Client: The target is a DUF2004 domain-containing protein from Dactylosporangium, possibly a single domain: MTSNVWETTIECAGRTVAVDLWFNDAPPDAAAQDRVARFTADADEFDRAARRAIREDPVLGEYLEHHVDDLGEEPSDEETFLRRLHLVRIGLYPGEPDRCACFDYTTGRDVTDCLVAVRFDARGAVTGLAMES

My starting design is an 89-residue minibinder: MPEKTREEREREVRRFATLLRILYEIFAKFARIAEENRGNREIYDEAVRQMNGLLAFFNSYAERPPPEVRELADELSREAEELYRRVRG

Modelled complex:
């Protein structure tokens, strides 16, 4: 039903990053607790993995061609985009082992302007990537 | 390599301490909300409900801490109990 969301921040990649912990009314089991601990304590590792997945995504070039005006820079290219891209929020869903973490990236300052979301499963593998405008 | 290396153990300890502090931090935030809103039944009751959920999670997680962080777990447990008592008092 309606999930409880607990909010905090952590330091990751030299930035303060928002963390949202989503769970149902029941406390997570030990495995779910360990997943939350791993994604928060080792966030730098997962940030590097997420950035690698974004860089390697075959649709990145096409995405940038359609959204060059949103970057507000000249010239707009993959290197400039990736350099400006930074993590602003981590969503943790400990009850969903196939999609237990979501790392949200933007080139701006506002979390509501998330451009790229990278999802992880319980093994820490990237299982999804979404780019939006 | 045999069992856990020293680095693996240190990482596990760090992960445990990290989540323990996060749970306490969120719990303490709701304690402040409850104390600031004693005159607002809806806000106070919601904050206490969140504190009860966080305390349940915290106590479950802190029940068997790694030895390296047992003192931290005990300290945060005492502080959480003190805050809860202050809110409900």
């Amino acid at each position: 039903m309606t999930s409880n969301v607990w909010e905090t921040t952590i330091e990751c990649a030299g930035r303060t990053v928002a963390v949202d912990l989503w769970f149902n009314d029941a406390p997570p089991d030990a495995a779910a607790q360990d997943r939350v601990a791993r994604f928060t304590a080792d966030a730098d590792e997962f940030d590097r993995a997420a950035r690698r997945a974004i860089r390697e995504d075959p649709v990145l070039g096409e995405y940038l061609e359609h959204h060059v005006d949103d970057l507000g820079e000249e010239p707009s290219d993959e290197e400039t985009f990736l350099r400006r891209l930074h993590l602003v929020r981590i969503g943790l869903y400990p009850g969903e082992p196939d999609r237990c973490a979501c790392f949200d990236y933007t080139t701006g300052r506002d979390v509501t302007d998330c451009l790229v979301a990278v999802r992880f499963d319980a093994r820490g593998a990237v299982t999804g990537l979404a780019m939006e405008s | 390599m045999p069992e856990k290396t020293r680095e693996e153990r240190e990482r596990e300890v760090r992960r445990f301490a990290t989540l323990l502090r996060i749970l306490y931090e969120i719990f303490a935030k709701f304690a402040r909300i409850a104390e600031e809103n004693r005159g607002n039944r809806e806000i106070y009751d919601e904050a206490v409900r969140q504190m009860n959920g966080l305390l349940a999670f915290f106590n479950s997680y802190a029940e068997r801490p790694p030895p390296e962080v047992r003192e931290l777990a005990d300290e945060l447990s005492r502080e959480a109990e003190e805050l809860y008592r202050r809110v409900r008092g």

How does it sit?

Consultant: The structures and outcomes here are all computed, so any statement about binding is a prediction. Binder helix 1 lies across the target's strand residues Trp6 to Thr8 and its helix from Val36 to Asp42. Binder helix 2 meets target Asn4, Trp6, Pro28 and Gln33. This design is the current lead.

Client: What do the binder replacements Arg14→Val, Leu19→Met and Glu25→Pro do?

Consultant: Arg14 binds target Asp42 and the Ala41 backbone, Leu19 rests on target Val36 and Ala37, and Glu25 hydrogen-bonds to target Thr8. The mutant ranks lower. Met19 keeps leucine's contacts, but Val14 only grazes Ala41 and Pro25 loses Thr8. Lost polar bonds and a proline within a helix are plausible costs.

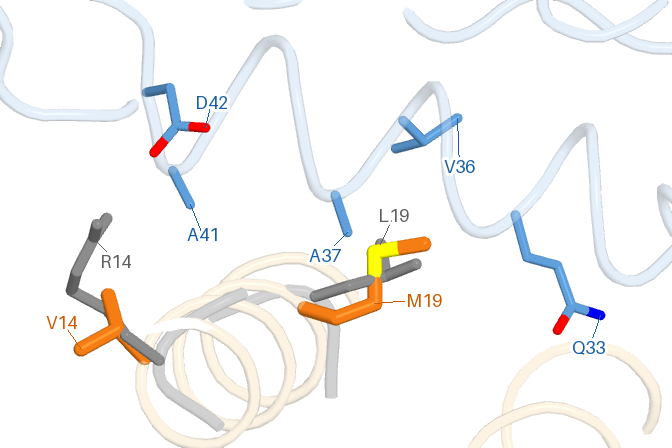
Leu19→Met and Arg14→Val near target Val36, Ala37, Ala41 and Asp42, with old side chains gray, new ones orange and target residues blue. Here and below, any dashes link polar atoms that lie close in one sampled model; the discussion ignores those that don't recur across predictions.

Client: And Glu25→Tyr with Phe57→Val?

Consultant: Glu25 bonds to target Thr8, while Phe57 nestles against target Trp6, Pro28 and Gln33. The calculation strongly disfavors this mutant and finds no reliable placement. Valine may be too small for the ring's space.

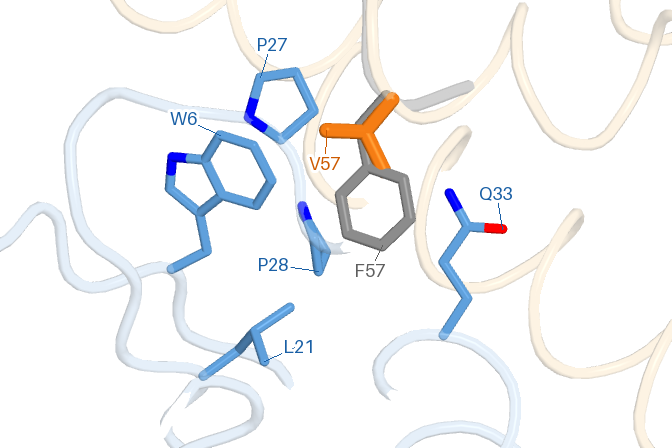
Phe57→Val, overlaid on the earlier pose, beside target Trp6, Pro28 and Gln33.

Client: What about Arg15→Ala, Glu25→Gln and Tyr61→Arg?

Consultant: Arg15 lies on target Ala37, Arg38 and Ala41 and pairs with Asp42. Glu25 meets target Thr8, and Tyr61 target Gln33. This mutant ranks far lower. Its pose is uncertain, so I cannot single out a cause.

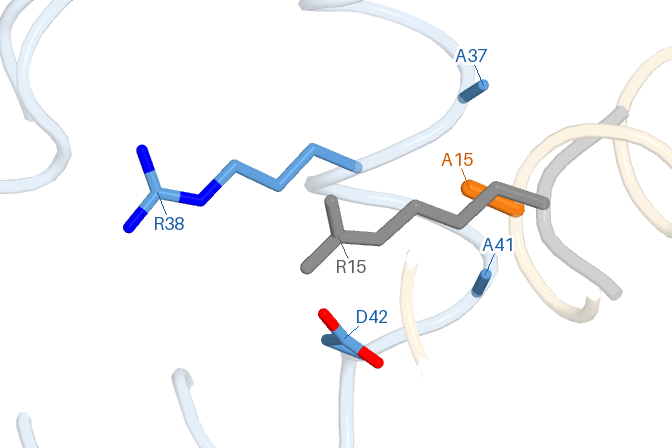
Arg15→Ala beside target Ala37, Arg38, Ala41 and Asp42.

Client: How does Arg15→Glu with Gly53→Leu fare?

Consultant: Arg15 pairs with target Asp42 but sits near the like-charged Arg38, and Gly53 scarcely reaches target Trp6. The mutant is a better predicted binder and becomes the current lead. Leu53 covers target Trp6 and Phe23, while binder Leu23 gains Trp6 and Phe57 gains target Pro27. Glu15 keeps arginine's packing but now has a like charge near Asp42. Burying the aromatic patch probably helps, though neither replacement appears alone.

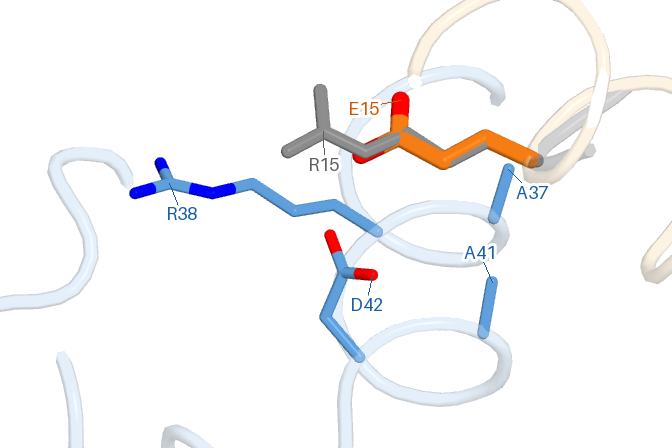
Arg15→Glu beside target Ala37, Arg38, Ala41 and Asp42.

Client: From there, what of Glu15→Asp, Leu19→Phe and Leu54→Glu?

Consultant: Glu15 and Leu19 lie along the target helix around Ala37, and Leu54 touches target Trp6. These are predicted to diminish binding sharply, leaving no dependable pose. Phenylalanine may crowd the helix, and glutamate puts charge against a hydrophobic ring.

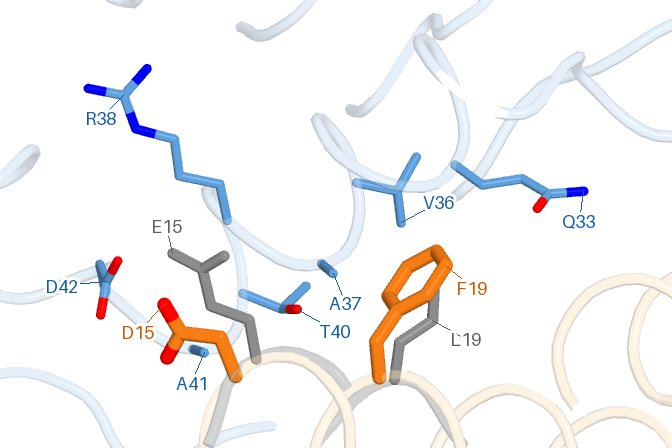
Leu19→Phe and Glu15→Asp, overlaid on the earlier pose, near target Val36, Ala37, Arg38 and Asp42.

Client: And Thr18→Lys with Tyr61→Phe?

Consultant: Thr18 sits on target Thr40 and Ala41, and Tyr61 on target Gln33. The mutant is a much poorer predicted binder, with no convincing placement. Lysine may fit threonine's space badly, but the replacements are not separated.

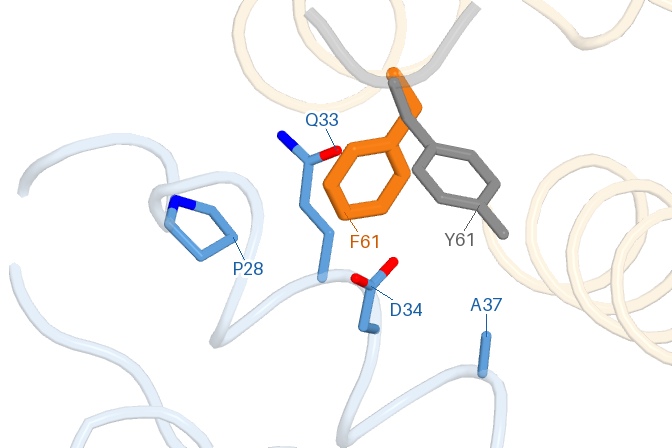
Tyr61→Phe near target Gln33, Asp34 and Ala37.

Client: What about Glu15→Ala, Leu53→Phe and Leu54→Glu?

Consultant: Glu15 leans on the target helix, both leucines touch target Trp6, and Leu53 also reaches target Phe23. This ranks far lower and cannot be placed reliably. Glutamate beside Trp6 is again a suspect.

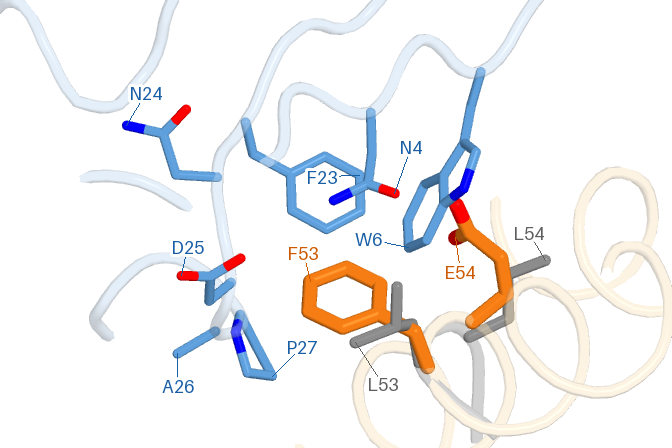
Leu53→Phe and Leu54→Glu, overlaid on the earlier pose, by target Trp6 and Phe23.

Client: Suppose Thr18→Lys comes with Ala80→Met.

Consultant: Thr18 contacts target Thr40 and Ala41, whereas Ala80, in helix 3, has no lasting target contact. The calculation disfavors the mutant. Lys18 hydrogen-bonds to the Thr40 backbone, but the binder shifts: Arg11 replaces Arg14 in pairing with target Asp42, and Glu15 leaves target Ala37 and Arg38. The longer lysine probably disturbs the fit.

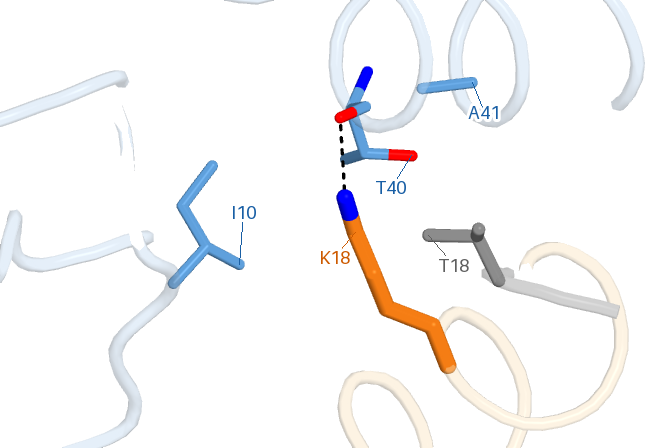
Thr18→Lys near target Ile10, Thr40 and Ala41.

Client: How about Leu19→Ile, Leu23→Asp and Arg49→His?

Consultant: Leu19 meets target Val36 and Ala37, Leu23 target Trp6, and Arg49 hydrogen-bonds to target Asn4. The mutant ranks far lower, its position unresolved. Aspartate next to Trp6 would be costly to bury, though the others may contribute.

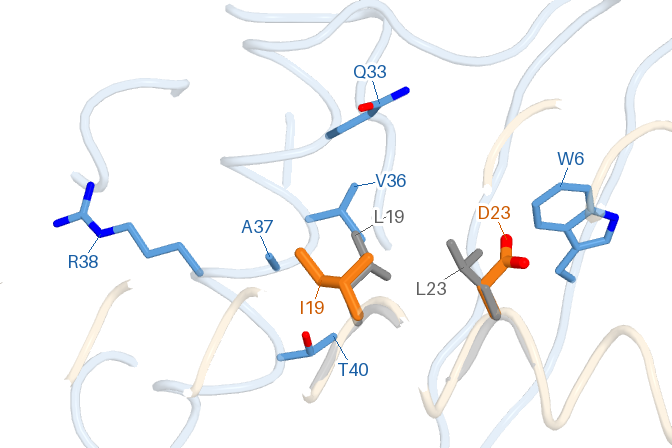
Leu19→Ile and Leu23→Asp, overlaid on the earlier pose, near target Trp6, Val36 and Ala37.

Client: And Arg14→Glu with Phe57→Tyr?

Consultant: Arg14 forms a salt bridge with target Asp42, and Phe57 touches target Trp6, Pro27, Pro28 and Gln33. The pair is predicted to diminish binding greatly. Tyr57 retains those contacts, but Glu14 merely brushes target Ala41, and Thr18 loses target Thr40. Reversing the charge near Asp42 is the likelier cause, though tyrosine's hydroxyl may also matter.

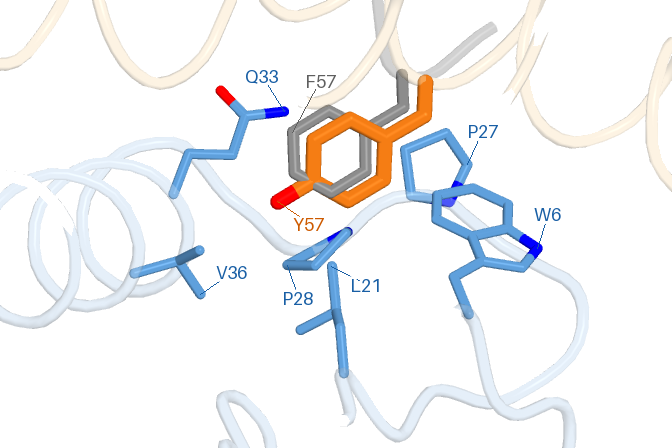
Phe57→Tyr among target Trp6, Pro27, Pro28 and Gln33.

Client: What if Phe57→Tyr accompanies Leu19→Asn and Leu54→Ile?

Consultant: Phe57 and Leu54 share target Trp6, and Leu19 covers target Val36 and Ala37. This is a far poorer predicted binder, lacking a trustworthy pose. Polar asparagine may suit that nonpolar patch badly, but its effect is not isolated.

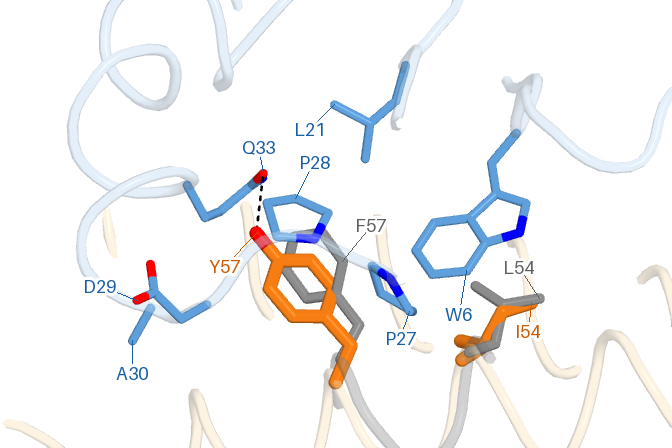
Phe57→Tyr and Leu54→Ile near target Trp6, Pro27, Pro28 and Gln33.

Client: What about Ile26→Met with Phe57→Leu?

Consultant: Ile26 lies on target Trp6 and Thr8, and Phe57 reaches from Trp6 to target Gln33. The mutant is heavily disfavored, and no clear pose emerges. Both new residues are hydrophobic, so shape presumably matters too.

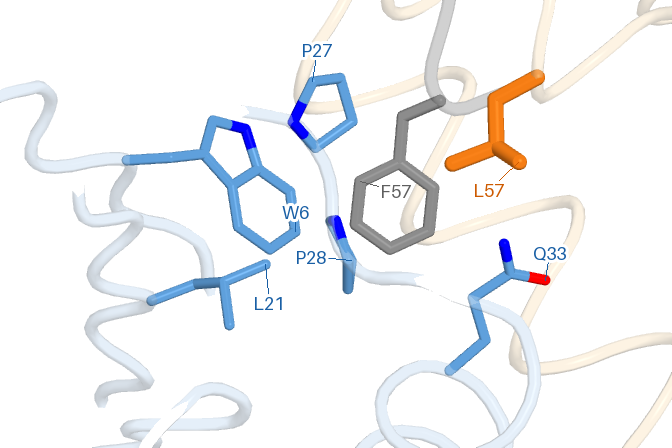
Phe57→Leu beside target Trp6, Pro27, Pro28 and Gln33.

Client: And Glu25→Val with Leu54→Phe?

Consultant: In the current lead, Glu25 only skims target Thr8, while Leu54 rests on target Trp6. The mutant ranks lower. Both new side chains touch the same partners, so the contacts do not explain the drop.

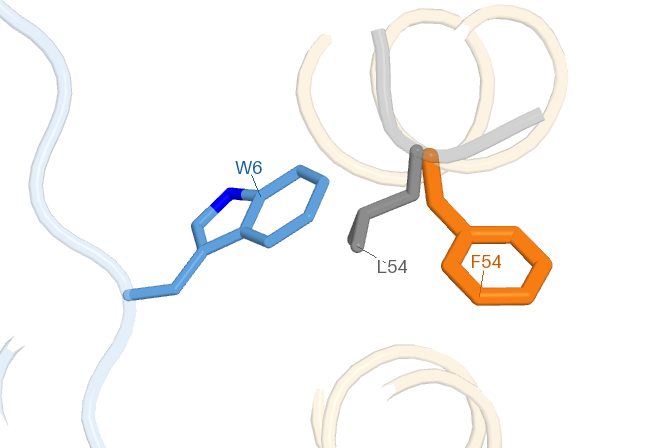
Leu54→Phe beside target Trp6.

Client: How do Ile26→Gly, Leu53→His and Ser60→Gly fare?

Consultant: Ile26 and Leu53 flank target Trp6, and Ser60 hydrogen-bonds to target Gln33. They are predicted to diminish binding severely, and the placement is doubtful. Glycines remove contacts and can loosen helices, while histidine makes the aromatic patch's cover more polar.

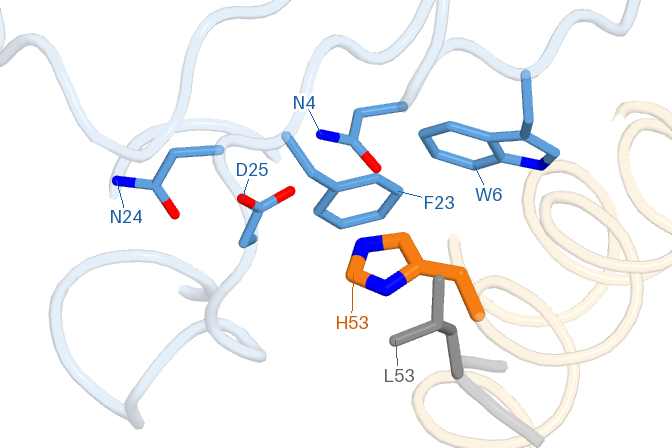
Leu53→His near target Asn4, Trp6 and Phe23.

Client: What of Glu15→Gly, Leu53→Phe and Ala56→Val?

Consultant: Glu15 lies on target Ala37, Arg38 and Ala41, Leu53 on target Trp6 and Phe23, and Ala56 on target Pro27. The result is a poorer predicted binder. Gly15 makes a backbone hydrogen bond to target Thr40, and Val56 keeps Pro27. However, Phe53 misses Phe23, Phe57 loses Pro27 and Leu19 loses target Val36, suggesting a looser fit.

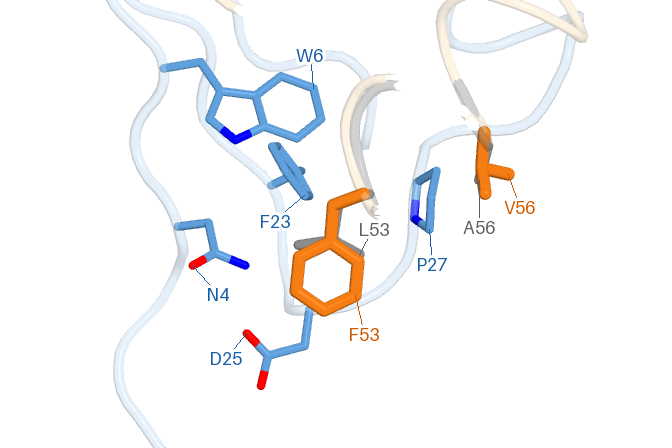
Leu53→Phe and Ala56→Val near target Trp6, Phe23 and Pro27.

Client: And Phe16→His, Tyr61→Phe and Pro65→Val?

Consultant: Tyr61 touches target Gln33, while Phe16 and the loop residue Pro65 have no persistent target contact. The mutant ranks higher and becomes the current lead. Phe61 reaches target Ala37 as well, and binder Arg64 now engages target Ala30, hydrogen-bonds to Gln33 and pairs with Asp34. This seems to outweigh losing Thr18's contact with target Thr40 and Lys29's bond to target Glu7. His16 and Val65 stay off the target, although removing proline might help Arg64 settle. Tyr61→Phe fared badly alongside Thr18→Lys, so no single replacement earns the credit.

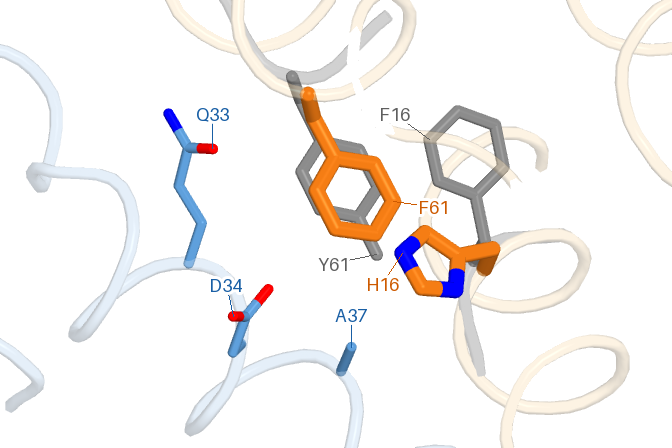
Tyr61→Phe and Phe16→His, with target Gln33, Asp34 and Ala37.

Client: What about Glu15→Asp with Gln50→Asn?

Consultant: Glu15 rests on target Ala37, Arg38 and Ala41, and Gln50 hydrogen-bonds to target Asn4 and Trp6. The calculation disfavors this mutant. Asp15 loses Arg38, Asn50 loses Asn4, and binder Leu23 leaves Trp6. Despite gains elsewhere, including Arg49 pairing with target Asp25, the shorter side chains seem to lack reach.

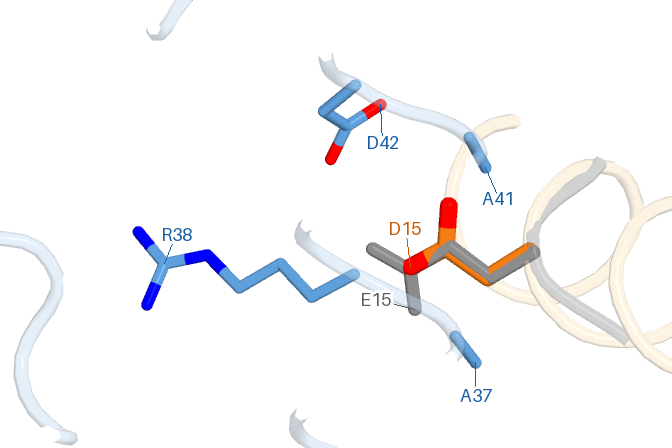
Glu15→Asp beside target Ala37, Arg38, Ala41 and Asp42.

Client: Which design is best overall?

Consultant: The one carrying Arg15→Glu, Phe16→His, Gly53→Leu, Tyr61→Phe and Pro65→Val. It ranks far higher than the start, with a confidently predicted interface: MPEKTREEREREVREHATLLRILYEIFAKFARIAEENRGNREIYDEAVRQMNLLLAFFNSFAERVPPEVRELADELSREAEELYRRVRG

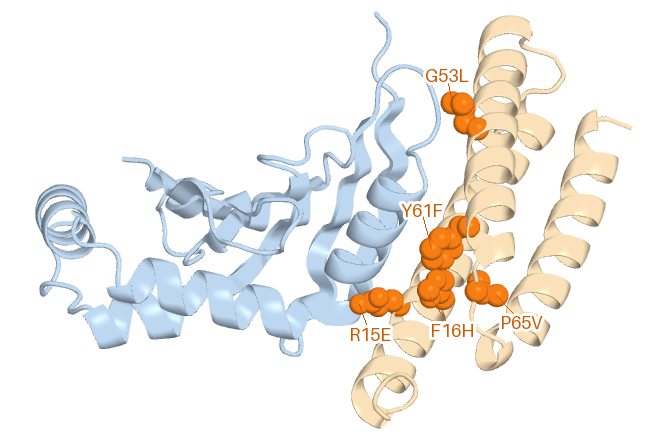
The final complex, with the target pale blue, the binder pale orange and side chains differing from the start as orange spheres.

Client: So what does this target want?

Consultant: The predictions favor a hydrophobic cradle for target Trp6, made by binder Leu23, Ile26, Phe30, Leu53, Leu54 and Phe57. Leu53 extends to target Phe23, and Phe57 to target Pro27 and Pro28. Along the target helix, they favor compact binder residues Thr18, Leu19 and Ile22, glutamate's reach at 15 and a ring at 61.

Around the rim, binder Arg11 and Arg14 pair with target Asp42, and Arg64 with target Asp34. Binder Arg49 and Gln50 hydrogen-bond to target Asn4, and Ser60 to target Gln33.

The calculations disfavor mutants with acids beside Trp6, lysine at binder position 18, no arginine at 14, a substitute for Phe57, or shorter side chains at 15 and 50. Since the replacements all come in combinations, each preference remains an inference.